Side-chain replacements in an antibody Fv against an aminotransferase domain

The target was an aminotransferase class I/classII large domain-containing protein from a Dehalococcoidia bacterium: MMEKFRIRRKIVHEGLNSIEGIDCRLPLGAFYAFPNISGTGLTSSEFAGKAFDEYGVALLSGTAFGKYGDNYIRISFANSEDNLSLAIDRLSKMIKDLH

The starting Fv was: VH: QVQLQQSGPGLVKPSGTLSLTCAVSGASITDLPAWSWVRQSPGRGLEWIGGIALFGTPEYSPSLKSRVTMSVDQPKNQFSLHLTSVTAADTAVYYCARLGLGLDYWGQGTLVTVSS VL: DIQLTQSPSSLSVSVGDRVTITCRASQAIYYELAWYQQKPGKAPKLLLYAASNLQSGVPSRFSGSGSGTDFTLTISSLQPEDFATYYCQHSYYGIFFGGGTKVEIK

Co-folded model of the target and the binder:
């Protein structure tokens, strides 16, 4: 259980930080990450909407907290390793497609 | 394990200021996404009051923003709620809570009664 | 503001029943809906986030579905400890709760 959590955390943390414009600080003490996506040029709502509508990745925006929340998304580790890797690959493609 | 412990007076006079503090253990408040206050009364159900987003910037419910302030005491790992000019309508159970993927950790609740 | 309307406001049910609670948003909120359980005298407890994801420690008899504006919480076989009030919540530019659904013994 703890080993699977550490593997999933590593996939998400390293995967998000490999995407241009995304900066994911050390994961929080729960099954989620709160990466900064301001470097992508998208707001949180634009990022979440595009990820869902065009790339099939369901994630939460940071819009709960107004201006500062617009720079962040909320993403869960609570998924299989394969699904997390697929989500990272899709988000990477999404950001590449912006340019 | 993250735990939220509330403190503050449970009785406030009308026109006074309601003040509550939430002490966080098991995590740093600077490492977490957001910290919120929520209240609950029979007439209003669950009502978000506001929260402190990343790096200590507050966001308040539009209906309360003229009377509410929130602050962080980073050295003590605490965050606080102040609600001014209270009336009987502000009588409620007040909760602090952490916003992760939802409101995943909650304080024990504090009944605050506004009574003359 | 995006309003959340829960239905029904209350249910009278028996242990073992399948329970379905709905939550409707006045505008699309994609998956950004959470469900909470609250027992008298206690803080709410997060059950589900992002419409369908179980919070750690929540029994698998709880499930959620929906996207956009229409969301459902289902308890597949009600247990005695499930008599409580259930709330939905979204977090689009603020945190907003539904009015609650009280699940009580028949």
């Amino acid at each position: 259980m703890m080993e699977k959590f550490r593997i999933r955390r590593k996939i998400v943390h390293e995967g998000l930080n490999s995407i241009e414009g995304i900066d994911c600080r050390l994961p929080l003490g729960a099954f989620y990450a709160f990466p900064n996506i301001s470097g992508t040029g998208l707001t949180s709502s634009e990022f979440a909407g595009k990820a869902f509508d065009e790339y099939g990745v369901a994630l939460l925006s940071g819009t709960a907290f107004g201006k500062y929340g617009d720079n962040y998304i909320r993403i869960s580790f609570a998924n299989s390793e394969d699904n997390l890797s697929l989500a990272i690959d899709r988000l990477s493609k999404m950001i590449k497609d912006l340019h | 394990q993250v735990q939220l412990q509330q403190s503050g007076p449970g009785l406030v006079k009308p026109s006074g200021t309601l003040s509550l503090t939430c002490a966080v253990s098991g995590a740093s408040i600077t490492d977490l996404p957001a910290w919120s206050w929520v209240r609950q009364s029979p007439g209003r159900g669950l009502e978000w009051i506001g929260g402190i987003a990343l790096f200590g910037t507050p966001e308040y419910s539009p209906s309360l923003k003229s009377r509410v302030t929130m602050s962080v005491d980073q050295p003590k790992n605490q965050f606080s709620l102040h609600l001014t000019s209270v009336t009987a309508a502000d009588t409620a159970v007040y909760y602090c809570a952490r916003l992760g993927l939802g409101l995943d950790y909650w304080g024990q609740g504090t009944l605050v009664t506004v009574s003359s | 503001d995006i309003q959340l309307t829960q239905s029904p406001s209350s249910l009278s049910v028996s242990v073992g029943d399948r329970v379905t609670i709905t939550c409707r948003a006045s505008q699309a909120i994609y998956y950004e809906l959470a469900w909470y359980q609250q027992k008298p005298g206690k803080a709410p407890k997060l059950l589900l986030y992002a419409a369908s994801n179980l919070q750690s420690g929540v029994p698998s008899r709880f499930s959620g579905s929906g996207s956009g504006t229409d969301f459902t919480l289902t308890i597949s076989s009600l247990q005695p400890e499930d008599f409580a009030t259930y709330y939905c919540q979204h977090s689009y530019y603020g945190i907003f709760f539904g009015g609650g659904t009280k699940v009580e013994i028949k």

The site combined helical residues, including Gly49, Phe52 and Tyr68, with loops carrying Tyr32, Phe34, Ala58 to Gly66, Arg74 and Ser76. Residues marked VH or VL belong to the antibody and unmarked ones to the target, with numbering sequential along each chain. All structures and binding effects here were computed, not measured. Each variant was built on and compared with the template, the best design up to that point.

1. Predicted affinity fell after VH Leu54Trp + VH Leu101Tyr + VL Tyr30Leu. In the template, VH Leu54 packed on Phe34 and Tyr72, VL Tyr30 on Gly49, and VH Leu101 among Tyr32, Leu60, Arg74 and Ser76. The variant had no reliable pose, so crowding by the larger rings was only a possibility.

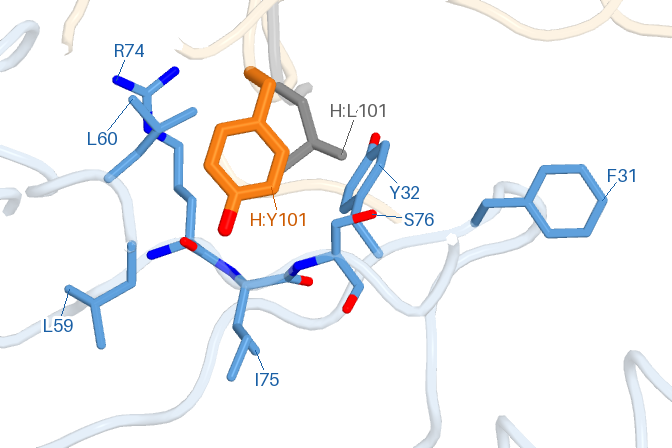
VH Leu101Tyr laid onto the template pose near Tyr32, Leu60 and Arg74, with old side chains gray, new ones orange and target residues blue throughout the close-ups. These views use one predicted model apiece and draw its polar contacts as dashes; the discussion ignores those that don't recur across predictions.

2. The computed effect of VH Leu99Phe + VL Tyr93Lys was beneficial, and this became the template. VH Phe99 kept the Phe65 contact and also reached Ala64 and Arg74. VL Lys93 held Thr63 but gave up the tyrosine's hydrogen bond to Asp70. At Ala64, VL Ile95 gained packing while VL Ser91 lost a backbone bond. Broader nonpolar contact may have outweighed the losses.

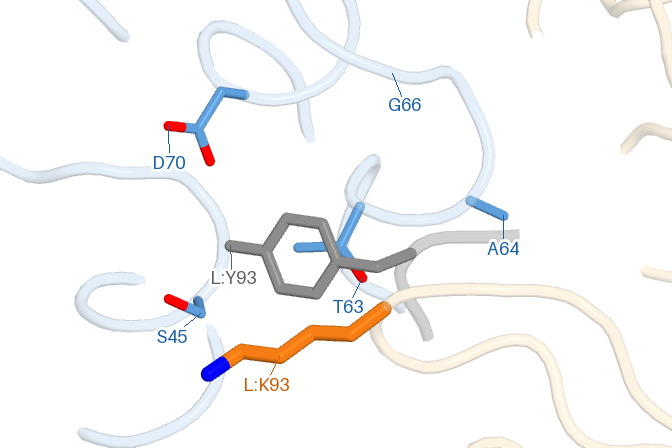
VL Tyr93Lys with Thr63, Ala64 and Asp70.

3. In the model, VH Gly100Asp + VL Tyr31Trp strongly disfavored complex formation, leaving no trustworthy pose. The glycine's backbone had hydrogen-bonded to Arg74, while the tyrosine had covered Phe52 and Ala58 to Leu60. Aspartate might seem a natural partner for arginine, but any side chain there could disturb the loop's approach.

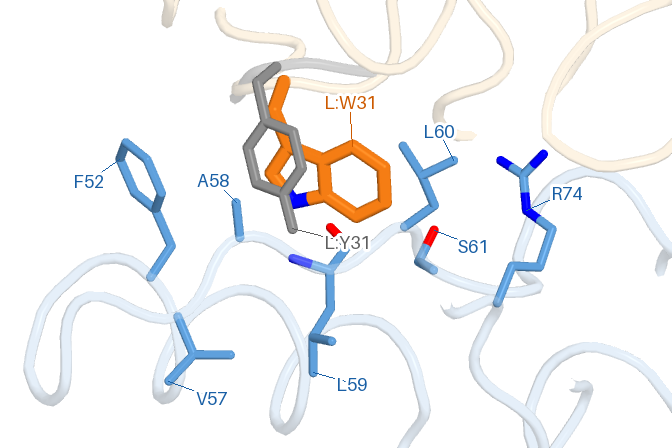
VL Tyr31Trp laid onto the template pose near Phe52, Ala58 and Leu60.

4. With VH Gly100Asp + VH Leu101Tyr + VL Lys93Ser, predicted engagement dropped sharply, again without a dependable pose. Both CDR-H3 residues had touched Arg74, and the lysine had packed on Thr63. Both VH replacements had appeared in earlier setbacks, casting suspicion on that loop without isolating either.

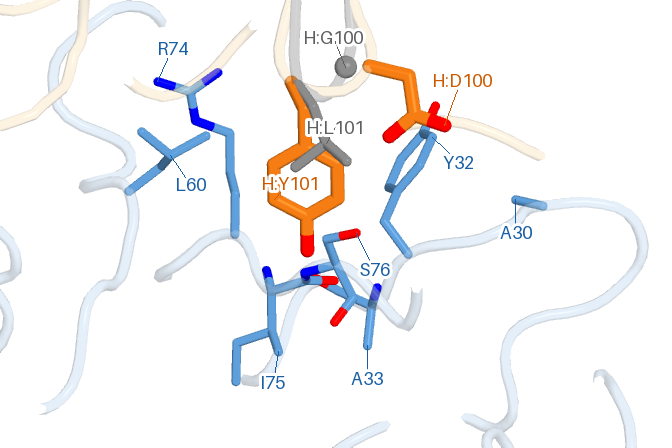
VH Gly100Asp + VH Leu101Tyr laid onto the template pose near Tyr32, Leu60 and Arg74.

5. Introducing VH Thr57Ile + VL Glu32Ser greatly decreased predicted affinity, and no convincing complex emerged. The threonine had only grazed Tyr68. The glutamate, however, had packed on Leu60, hydrogen-bonded to Ser61 through both its backbone and side chain, and formed a salt bridge with Arg74. Short, uncharged serine probably could not sustain that network.

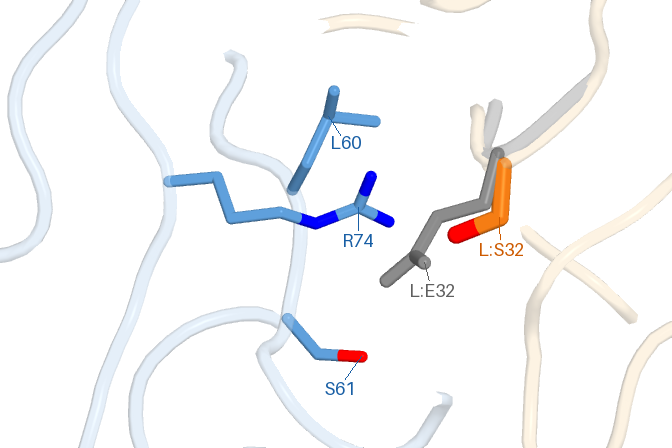
VL Glu32Ser with Leu60, Ser61 and Arg74.

6. VH Glu59Ala + VL Ser91Gly + VL Ile95Val was expected to strengthen the complex and was carried forward. VL Gly91 exchanged the serine's hydrogen bond to Arg74 for a backbone-to-backbone bond with Ala64. VL Val95 stayed on Ala64, VH Ala59 kept Phe65 but left Gly66, and VH Phe99 lost Arg74. Smaller side chains perhaps let the main chains pair more comfortably.

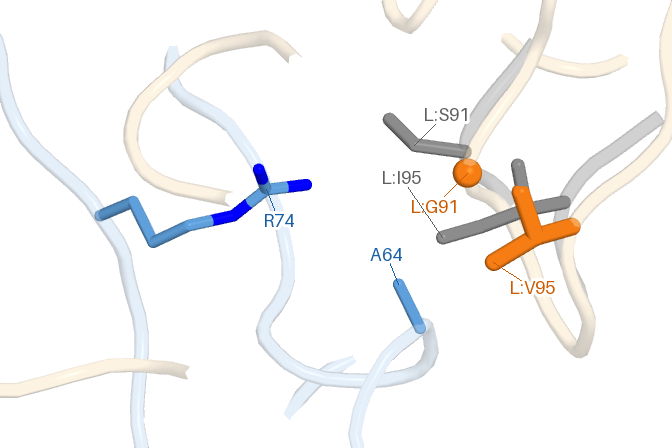
VL Ser91Gly + VL Ile95Val with Ala64 and Arg74.

7. Modelled affinity improved after VH Gly56Glu + VL Asn53Phe, giving the next template. VH Glu56 packed against Tyr68, which the glycine had scarcely reached. VL Phe53 made no consistent contact, where the asparagine had brushed Ala78. Covering the tyrosine ring was the visible gain, though the replacements were not tested separately.

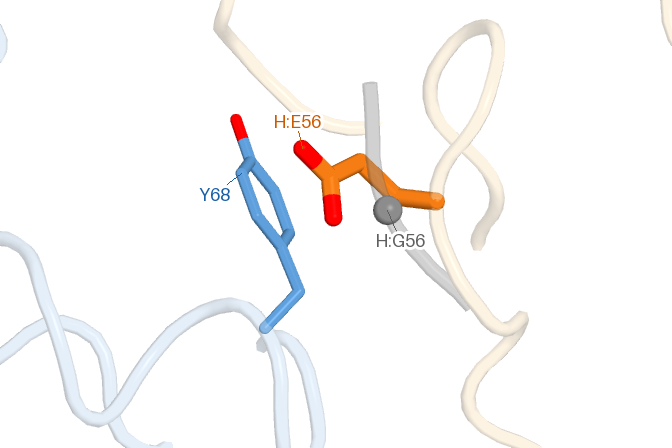
VH Gly56Glu with Tyr68.

8. The predicted effect of VH Arg98Glu + VL Tyr92Arg was detrimental. VH Glu98 turned a faint Tyr32 contact into packing and a hydrogen bond, while VL Arg92, like the tyrosine, only skimmed Ser45 and Thr63. Several neighboring contacts shifted, and VH Leu101 lost its packing on Arg74. The charge reversal may have unsettled CDR-H3.

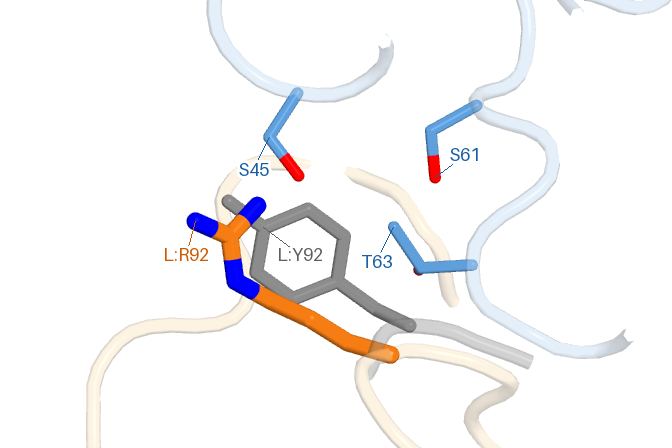
VL Tyr92Arg with Ser45, Ser61 and Thr63.

9. Relative to the template, VL Gly91Ser + VL Lys93Tyr strongly disfavored the modelled complex. Both were returns to starting residues. The serine again bonded to Arg74 in place of Ala64, and the tyrosine kept Thr63 and added a hydrogen bond to Ser45. Packing was lost between VH Ala53 and Tyr68, VL Tyr30 and Phe52, and VL Val95 and Ala64, suggesting a poorer overall fit despite the new polar contacts.

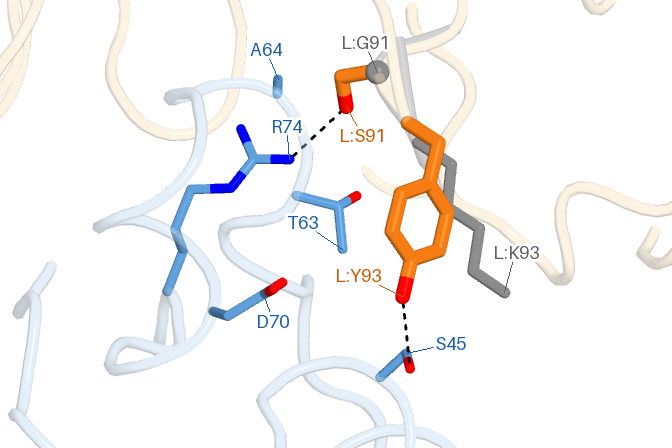
VL Gly91Ser + VL Lys93Tyr with Ser45, Thr63, Ala64 and Arg74.

10. Computed engagement was much reduced by VH Leu101Ser + VL Tyr92Gln, and the pose became uncertain. The tyrosine had been peripheral, whereas the leucine had filled the space among Tyr32, Leu60, Arg74 and Ser76. A small polar serine would likely leave that space underfilled.

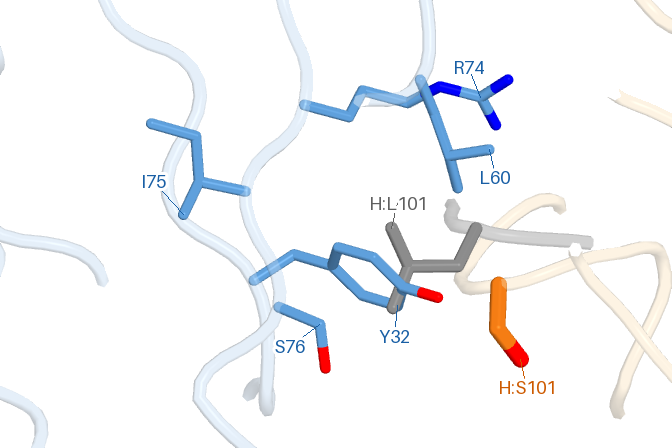
VH Leu101Ser with Tyr32, Leu60, Arg74 and Ser76.

11. Introducing VH Arg98Lys + VL Tyr31Ile increased predicted affinity, and both entered the template. VH Lys98 hydrogen-bonded to Tyr32, which the arginine had hardly met. VL Ile31 kept Phe52 and Ala58 but relinquished Leu60 and the hydrogen bond to Leu59. Nearby, VL Phe53 settled on Ala58, VL Ser67 on Phe52 and VL Tyr92 on Ser45, so the compact isoleucine may have let VL sit closer. The Tyr32 bond was an incomplete explanation, since variant 8 had also made it.

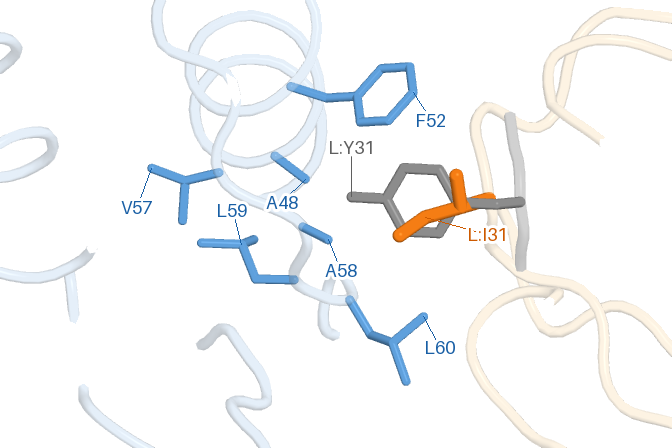
VL Tyr31Ile with Phe52, Ala58, Leu59 and Leu60.

12. VL Glu32Tyr + VL Gly94Phe was expected to weaken the complex severely, and it could not be placed reliably. Tyrosine removed the charge that had paired with Arg74, and phenylalanine added a ring where the glycine's backbone had bonded to that of Thr63. Either could have been disruptive.

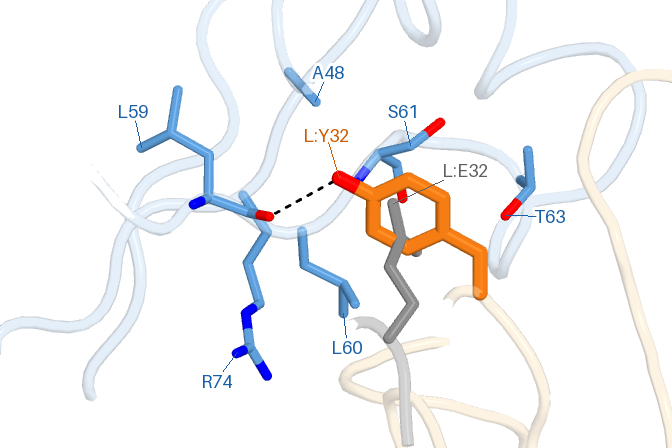
VL Glu32Tyr with Leu60, Ser61 and Arg74.

13. Predicted affinity was essentially unchanged after VH Leu32Ile + VH Ala59Tyr, so the template stayed. VH Ile32 kept Phe34 but lost the backbone hydrogen bond to Tyr32. VH Tyr59 retained Phe65, reached Gly66 and bonded to the Ala64 backbone. The gain and loss may have cancelled.

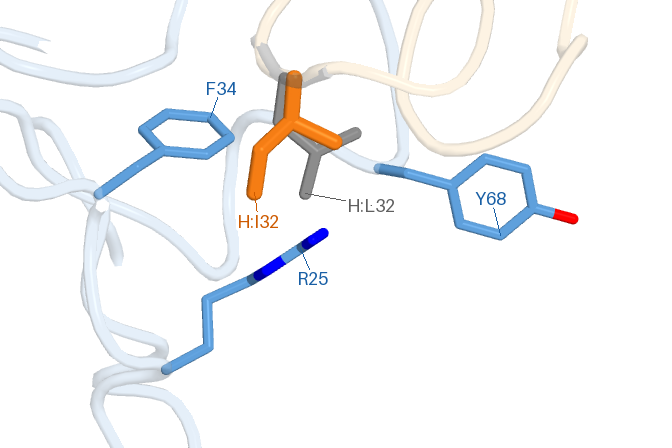
VH Leu32Ile with Arg25, Phe34 and Tyr68.

14. The modelled effect of VH Glu56Met + VL Glu32Tyr + VL Ala50Ile was highly detrimental, with no credible pose. VH Glu56 had rested on Tyr68, and both VL residues on Leu60. Two bulkier neighbors might have crowded that leucine, and, as in variants 5 and 12, the glutamate that paired with Arg74 was gone.

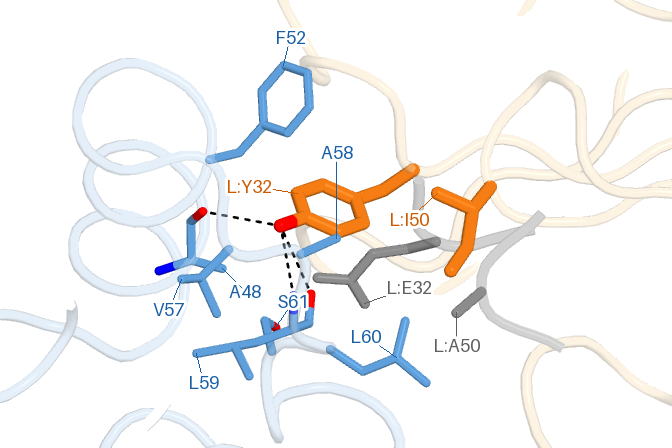
VL Glu32Tyr + VL Ala50Ile with Ala58, Leu60 and Ser61.

15. VL Tyr30Asn + VL Gly91Met + VL Tyr92Trp seemed, by prediction, to disfavor complex formation. The asparagine made only glancing contacts where tyrosine had packed on Gly49. The methionine reached Arg74 but, like serine in variant 9, forfeited the Ala64 backbone bond. Added packing by the tryptophan on Ser61 and by VH Thr57 on Tyr68 apparently did not compensate.

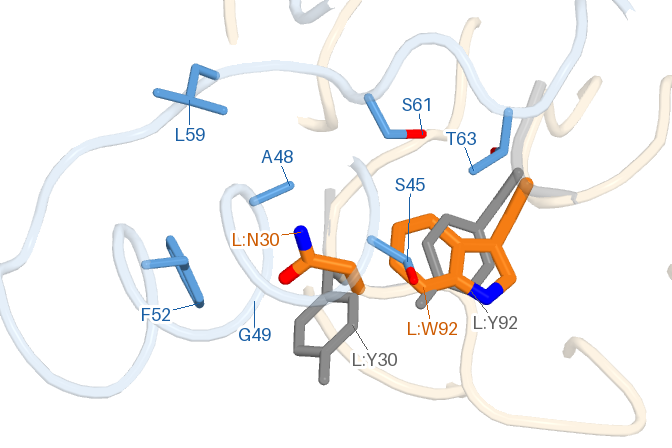
VL Tyr30Asn + VL Tyr92Trp with Ser45, Gly49, Phe52 and Ser61.

16. Computed engagement fell steeply with VH Ala59Ser + VL Tyr92Arg + VL Val95Arg, and no pose was secure. The original residues had packed on Phe65, Ser45 and Ala64, respectively. An arginine in the valine's place, near Ala64 and the positive Arg74, plausibly clashed in both size and charge.

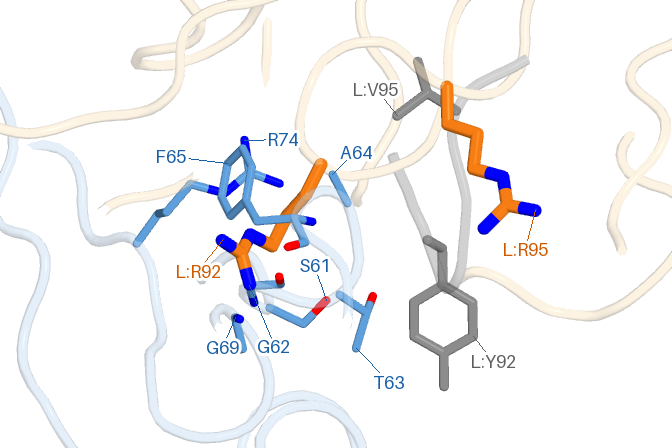
VL Tyr92Arg + VL Val95Arg laid onto the template pose near Thr63, Ala64 and Arg74.

17. Introducing VH Leu101Val + VH Asp104Asn + VL Ile31Leu greatly decreased predicted affinity. The shorter valine kept Tyr32 and Leu60 but lost Ser76 and Arg74, including a backbone hydrogen bond. VH Asn104 remained marginal at Tyr32, and VL Leu31 still met Phe52 and Ala58, although VL Ser67 and VL Tyr92 lost their packing. Insufficient reach at VH 101 was a likely contributor.

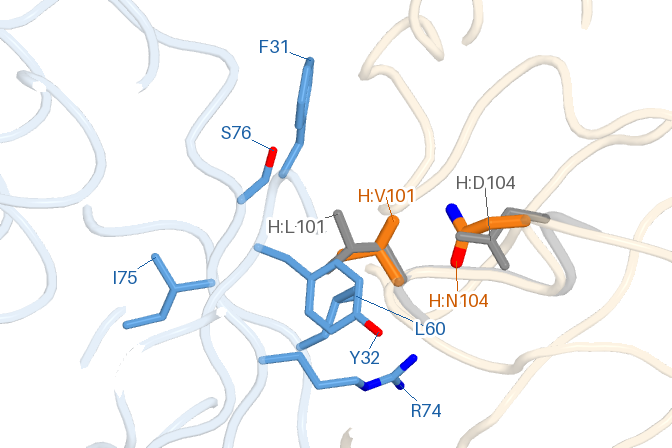
VH Leu101Val + VH Asp104Asn with Tyr32, Leu60, Arg74 and Ser76.

The best design was variant 11, which incorporated the replacements of variants 2, 6 and 7. It was predicted to bind far better than the start, with a confidently modelled interface: VH: QVQLQQSGPGLVKPSGTLSLTCAVSGASITDLPAWSWVRQSPGRGLEWIGGIALFETPAYSPSLKSRVTMSVDQPKNQFSLHLTSVTAADTAVYYCAKFGLGLDYWGQGTLVTVSS VL: DIQLTQSPSSLSVSVGDRVTITCRASQAIYIELAWYQQKPGKAPKLLLYAASFLQSGVPSRFSGSGSGTDFTLTISSLQPEDFATYYCQHGYKGVFFGGGTKVEIK

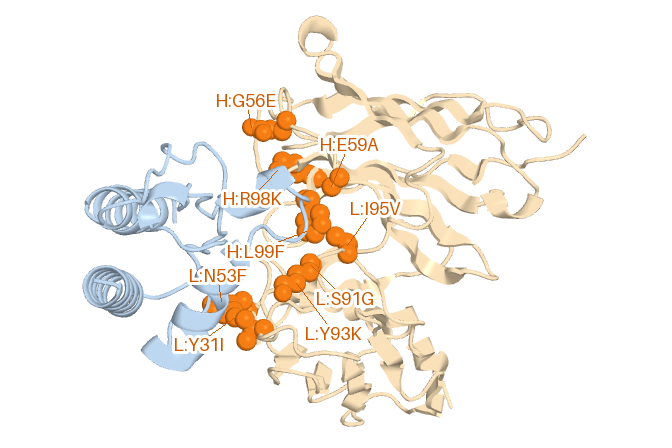
The final complex, with the target pale blue, the Fv pale orange and side chains differing from the start as orange spheres.

The predictions favored a binder that held Arg74 from both chains. VL 32 suited a glutamate that also bonded to Ser61, VH 100 a glycine with an accessible backbone, and VH 101 a leucine spanning Tyr32, Leu60, Arg74 and Ser76. Every variant altering one of these fared worse, although always alongside other replacements.

Along Thr63 to Phe65, the models preferred backbone pairing through VL Gly91, VL Lys93 and VL Gly94, backed by nonpolar packing from VH Phe99 and VL Val95. Around the edge, they favored VL Tyr30 over Gly49, a compact hydrophobic VL Ile31 on Phe52 and Ala58, VH Glu56 against Tyr68 and VH Lys98 at Tyr32. They argued against enlarging the interface glycines at VH 100, VL 91 and VL 94, resizing VH Leu101, placing arginine in CDR-L3, or trading close fit for extra side-chain hydrogen bonds.